# Editing a minibinder against a Flavobacteriaceae histidine kinase

The target was a histidine kinase from Flavobacteriaceae, possibly just one domain of it.

Target sequence: MEHVVDLAYLNDISGGNELVRNKFLQVVKVEFPQEKAAYFDLMKSKKNKEAAELVHKIKNKFGILGLNNGYQIAVDYEEGLKVEDYSLKTNFETVLTVVSNYIQKI

Starting binder sequence: DDDDDDDDDDDDDERDRLRRINRKLVFRYDLLFWMIRILLGEIDDGDDDNAEEIRFFIRFLIIRLFAAARLAGQIREILRQ

This is the structural model for those sequences.
């Protein structure tokens, strides 16, 4: 499954207001690296409920970046973690990489 | 003639389309709610020069949130049947 950043939704909802648009991109750039790192630490420690809380926060960054399939993966994976279902772990972590590569460019 | 099977799929296809639309609306509802929280935090952090502009966009997002929630509710009612 391909995951491509698309700012069409953010641009539309910002309505040409650069303050709003830049605020959300700044939130992603500032918060995502810390949330990604925390997610991996919690998974290493097998703290599934706390990892699910990070997935919950991270999925909003997928949403603002137009990663709609990635967002749905995160929704399902968050619930899966609560019951030790790791079937979407690799899919979710692939989307993390897409976001990491993107924010290096902005 | 047995070619009418495609016509019978129209109702099932429409329900599947409505389910996909509903999942997208739930996604937009959650995202809009998160965006509103972020902008409210910006006002609380004391950015007075931009506060009125940010309040305008909070109202805009709230209107879109209610519109999405209403449509999602209508779709769920159709699918419940």
């Amino acid at each position: 499954m391909e995951h491509v950043v698309d700012l069409a939704y953010l641009n539309d909802i910002s309505g040409g207001n650069e303050l709003v648009r830049n605020k959300f991109l700044q939130v992603v750039k500032v918060e995502f690296p810390q949330e990604k790192a925390a997610y991996f630490d919690l998974m290493k420690s097998k703290k599934n409920k706390e990892a699910a809380e990070l997935v919950h926060k991270i999925k909003n960054k997928f949403g603002i970046l137009g990663l709609n399939n990635g967002y749905q993966i995160a929704v399902d994976y968050e619930e899966g973690l609560k019951v030790e279902d790791y079937s979407l772990k690799t899919n979710f972590e692939t989307v993390l990489t897409v976001v990491s590569n993107y924010i290096q460019k902005i | 003639d047995d070619d009418d099977d495609d016509d019978d799929d129209d109702d099932d296809d429409e329900r599947d389309r409505l389910r996909r639309i509903n999942r997208k609306l739930v996604f937009r509802y959650d995202l809009l709610f998160w965006m509103i929280r972020i902008l409210l935090g910006e006002i609380d952090d004391g950015d007075d020069d931009n506060a009125e502009e940010i309040r305008f966009f909070i109202r805009f997002l709230i209107i879109r949130l209610f519109a999405a929630a209403r449509l999602a509710g209508q779709i769920r009612e159709i699918l419940r049947q």

All structures and binding effects here are computed estimates that experiments would have to confirm.

## The surface around target F24 and I13

Round 1 tried W34L, and the predicted hold on the target was far looser than the starting design's. On the binder's first helix, W34 had rested against target F24, V27, N60 and I64. With leucine, no reliable bound arrangement emerged, suggesting that this mostly greasy patch needs the broad indole ring.

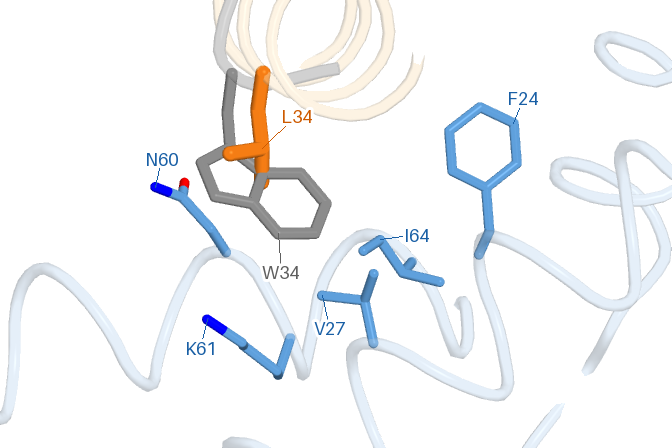
W34L near target F24, V27, N60 and I64, with the old side chain gray, the new one orange and target residues blue. The close-ups each come from a single predicted structure, whose polar contacts are dashed; the text counts only contacts that most of the models share.

Round 2's M35A did essentially nothing to predicted binding. Methionine had reached target I13, F24 and I64, whereas alanine met only F24. Several other binder contacts with I13 disappeared, but binder L39 found target V20 and binder R28 paired with target D12, perhaps compensating. The starting design stayed.

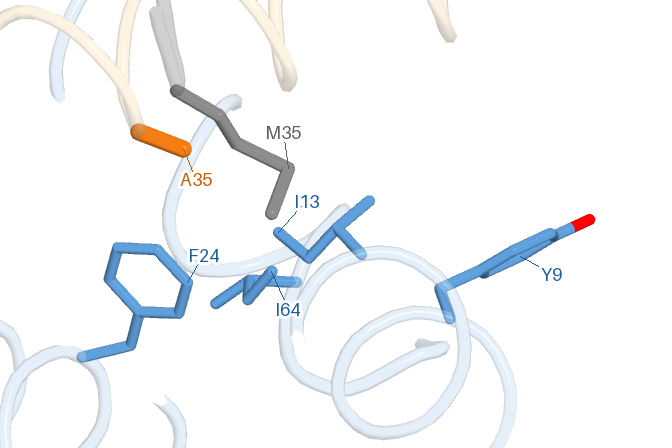
M35A beside target I13, F24 and I64.

In round 3, M35I+E42D brought a large predicted loss of affinity. The complex became too uncertain to show what happened to M35's hydrophobic contacts or to binder E42's salt bridge with target K23. Since alanine had been tolerated at 35, isoleucine's branched shape may have fitted poorly, though the shorter acid could also have contributed.

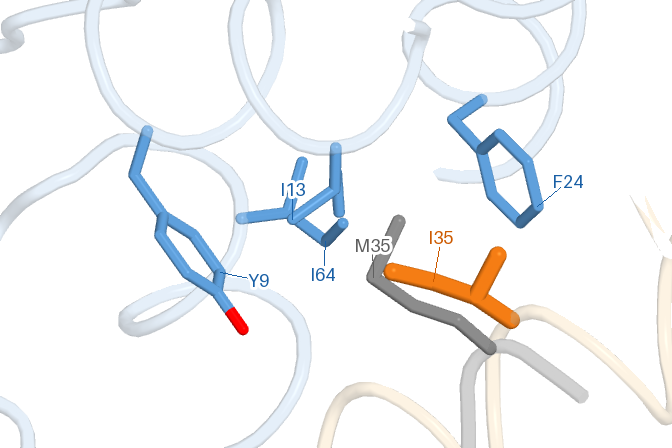
M35I beside target I13, F24 and I64.

Round 4, L39V+E53L, gave a much weaker predicted binder, with no dependable placement on the target. Binder L39 had touched target F24, and E53, on the second helix, had hydrogen-bonded to target N17. Valine has less reach and leucine's side chain cannot make that bond, so either edit could have mattered.

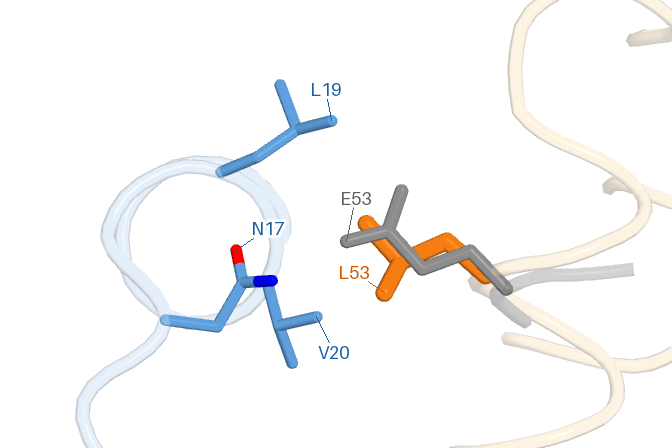
E53L near target N17, L19 and V20.

With L32F+R64Y in round 5, predicted affinity diminished. Both original binder residues had leaned on target I13, and R64 had also formed a salt bridge with target D12. The modelled binding position became uncertain, possibly through crowding by two new rings or loss of the positive charge.

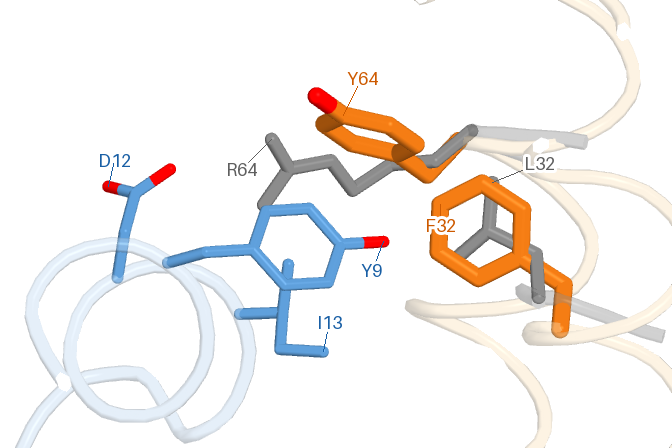
L32F+R64Y near target Y9, D12 and I13.

## Target Y71 and the I13 backbone

In round 6, the predicted interaction benefited greatly from F27M+F60Y. Binder F27 had lain against target G63 and Y71, while the more flexible methionine met N68 and Y71. On the second helix, F60 had only grazed target I13, but tyrosine, with its added hydroxyl, hydrogen-bonded to that residue's backbone. Either change could explain the gain, and both were carried forward.

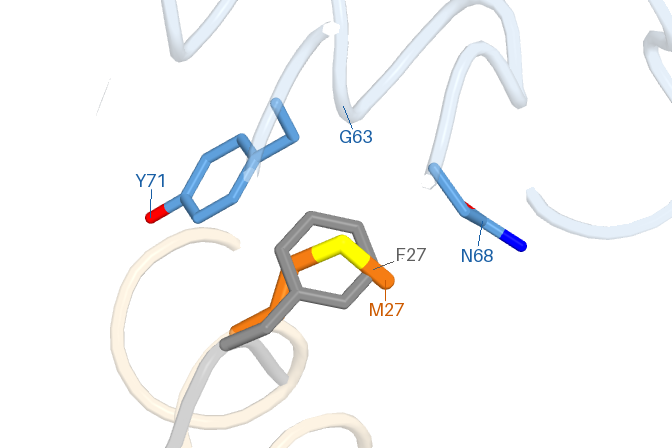
F27M among target G63, N68 and Y71.

Round 7's D30N+M35A had a firmer predicted hold than the best design so far. Binder N30 kept aspartate's hydrogen bond to target Y71 without the charge, and A35 again touched only target F24. Binder W34 added target V28, L39 added V20 and F57 added I13, although Y60's backbone bond was lost.

The smaller alanine may have let its neighbors settle closer, or removing the charge may have helped. M35A alone had been neutral, but on a different background, so the credit remained shared. Both edits stayed.

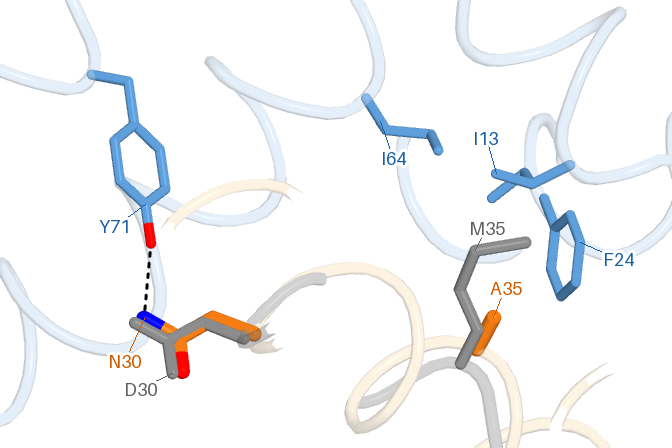
D30N+M35A with target I13, F24, I64 and Y71.

## Around target I13, V20 and K23

Round 8 tested L61V, which sharply reduced predicted binding. On the second helix, leucine had only brushed target I13 and F24, and valine still brushed I13. Binder W34 lost target V28, but these small contact changes did not explain so large a drop.

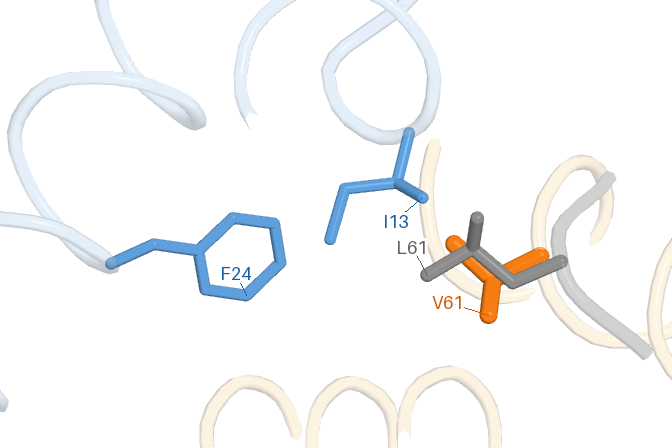
L61V near target I13 and F24.

Round 9, L39H+G73R, produced a predicted loss of affinity. Binder L39 had covered target V20 and F24, while the more polar histidine kept only F24, and binder N50 slipped off target L19. Position 73 had no lasting target contact with either residue. A poorer hydrophobic fit at 39 seemed the likelier cause, though it was not isolated.

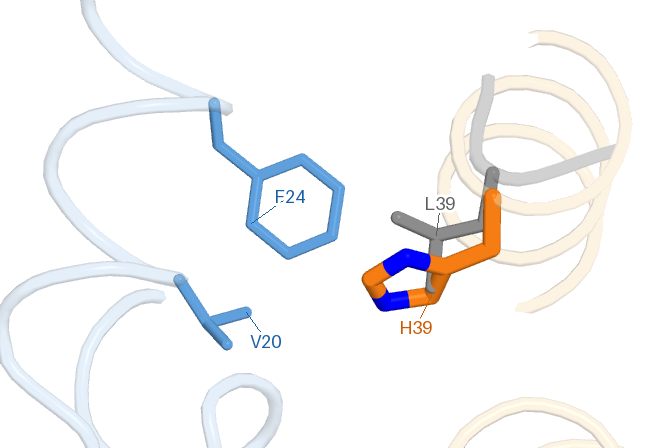
L39H beside target V20 and F24.

In round 10, E42D gave a predicted binder comparable to the best design so far and was not adopted. Aspartate, one carbon shorter, kept both the packing and the salt bridge with target K23. That tolerance pointed to M35I as the problem in round 3, although the background had since changed.

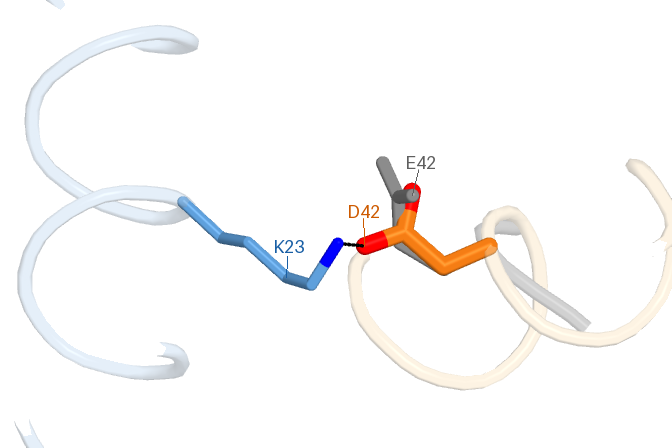
E42D facing target K23.

With F57W+R64Q in round 11, predicted affinity fell. Binder F57 had spread over target I13, S14, G15, N17 and V20, and the larger tryptophan gave up I13 and N17. Neutral Q64 lost arginine's salt bridge and backbone hydrogen bond to target D12. Extra bulk beside the target's loop, the missing charge, or both may have been responsible.

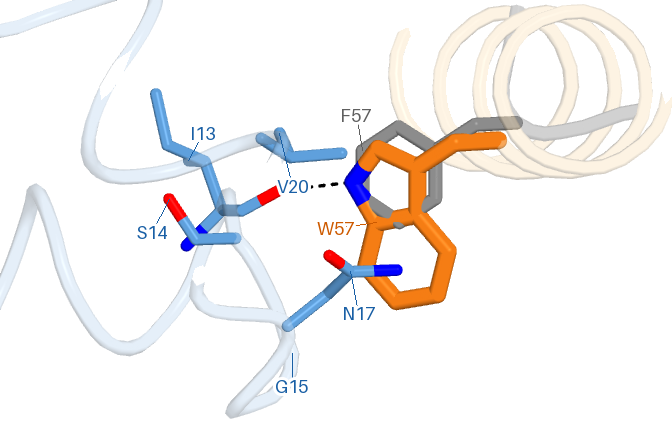
F57W near target I13, S14, G15, N17 and V20.

The predicted interaction suffered under round 12's I38N+R64K. On the first helix, I38 had sat against target F24 and V27, but polar asparagine kept only V27. Binder K64 remained positive yet scarcely reached target D12, so both a hydrophobic contact and a charge pair were eroded.

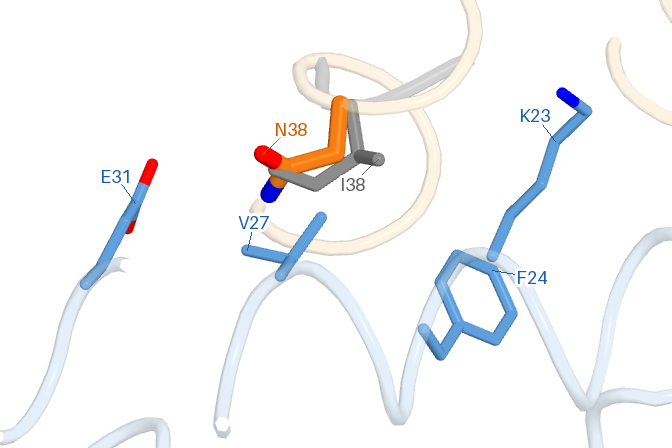
I38N near target K23, F24 and V27.

Round 13 tried F57Q, and the predicted hold grew firmer. Glutamine traded the ring's broad contact for a hydrogen bond to the backbone of target I13. Binder L31 gained target I64 and L61 settled against I13, while R64 lost its backbone bond to target D12. With backbone groups available near the target's loop, a slim polar side chain apparently suited this spot better than a ring. F57Q joined the best design so far.

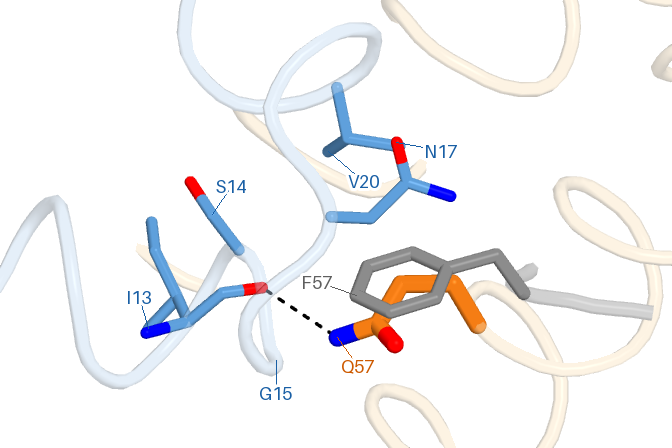
F57Q near target I13, S14, G15, N17 and V20.

Round 14 repeated E42D on this new background, with no appreciable effect on predicted binding. The salt bridge and packing with target K23 again survived, suggesting that either acid had enough reach. Glutamate stayed.

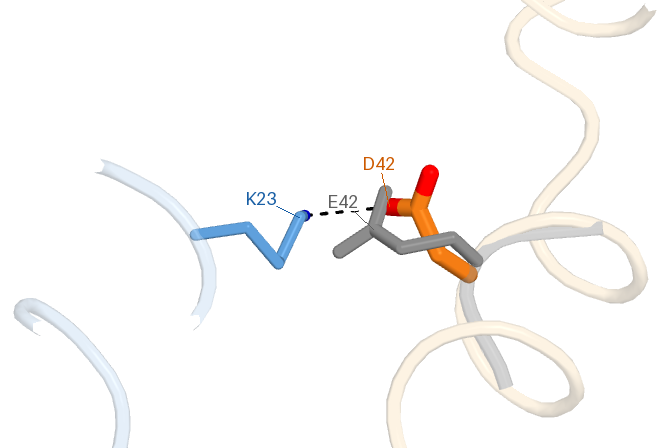
E42D next to target K23.

Round 15's L39H+R64K led to a predicted loss of affinity. This time binder K64 preserved the salt bridge with target D12, but H39 again let go of target V20, and binder N50 again left target L19. The repeated pattern strengthened the case for leucine at 39 without proving it.

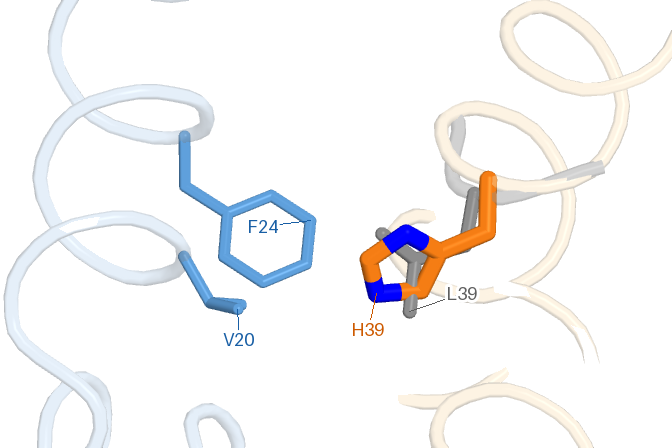
L39H near target V20 and F24.

## From target Y9 and N60 across to K23

In round 16, L31I+Q74E made a weaker predicted binder. On the first helix, L31 had nestled among target Y9, N60, G63 and I64. Isoleucine missed N60, and binder E53 lost its bond to target N17. Position 74 stayed clear of the target throughout, so side-chain shape at 31 was the more plausible cause.

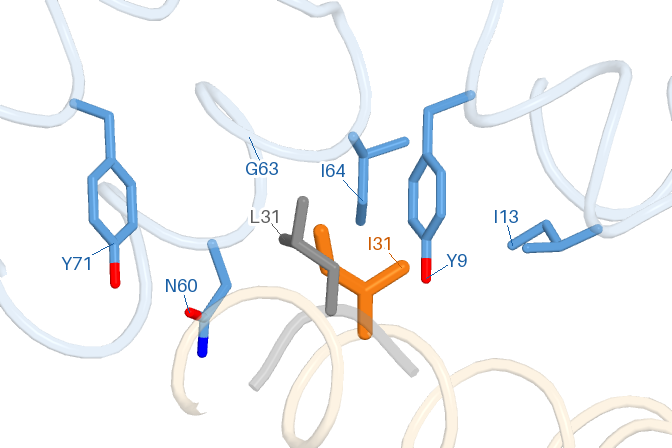
L31I among target Y9, N60, G63 and I64.

Predicted affinity also declined with E42K+L61A in round 17. Binder K42 still touched target K23, but a salt bridge had become a meeting of like charges. Binder A61 no longer reached target I13, and L31, I38 and L39 each shed a contact. Repulsion and lost packing could both have played a part.

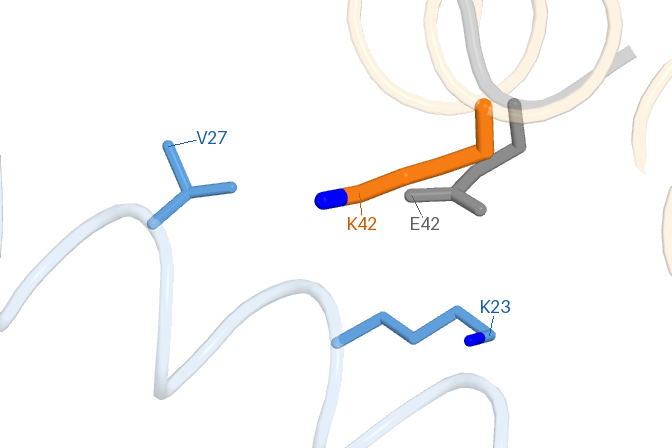
E42K near target K23 and V27.

The predicted interaction suffered badly with round 18's L31N+I38F. Binder N31 retained only target Y9, abandoning N60, G63 and I64, whereas F38 kept isoleucine's partners, target K23, F24 and V27. That implicated the polar residue at 31, although the ring's bulk at 38 could not be excluded.

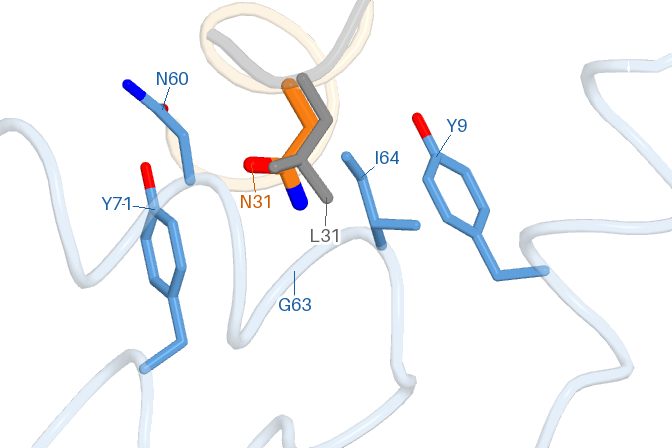
L31N among target Y9, N60, G63 and I64.

Round 19 tested N30Q+L31T, and the predicted hold was looser. The longer binder Q30 lost the hydrogen bond to target Y71, and the smaller T31 kept only target Y9 and I64. Binder W34 also came away from target F24. Like the other replacements at 31, threonine missed target N60, hinting that leucine's reach mattered.

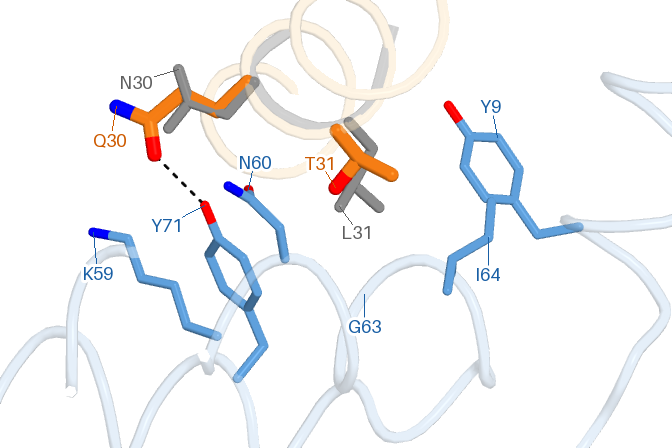
N30Q+L31T near target Y9, N60, G63, I64 and Y71.

## What this target wants from a binder

The best design overall came from round 13 and carried F27M, D30N, M35A, F57Q and F60Y. It had a confidently modelled interface and was predicted to bind far better than the start.

Final binder sequence: DDDDDDDDDDDDDERDRLRRINRKLVMRYNLLFWAIRILLGEIDDGDDDNAEEIRFQIRYLIIRLFAAARLAGQIREILRQ

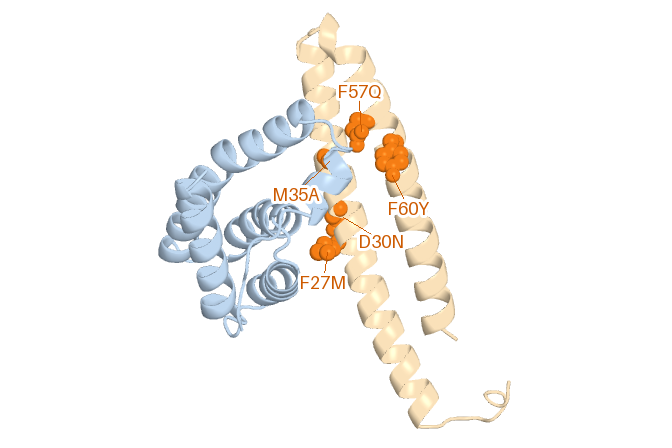
The whole final complex, with the target pale blue, the binder pale orange and side chains that differ from the start as orange spheres.

The predictions favor a hydrophobic face on the binder's first helix: tryptophan at 34 over target F24, V27, V28, N60 and I64, leucine at 31 between target Y9 and I64, and I38 and L39 along target V20 to V27. Alanine suffices at 35. On the second helix they favor leucine at 61, despite its modest contact.

Around that core, they favor glutamine at 57 for the target's I13 backbone, either acid at 42 for target K23, and probably arginine at 64 for target D12 and glutamate at 53 for target N17. M27 and N30 beside target Y71, along with Y60, each arrived in a successful pair, so their separate worth is unknown.

The clearest edits to avoid are W34L and L61V. With less certainty, since they came in pairs, the predictions also disfavor polar residues at 31, 38 or 39, isoleucine at 31 or 35, tryptophan at 57 and a positive charge facing target K23.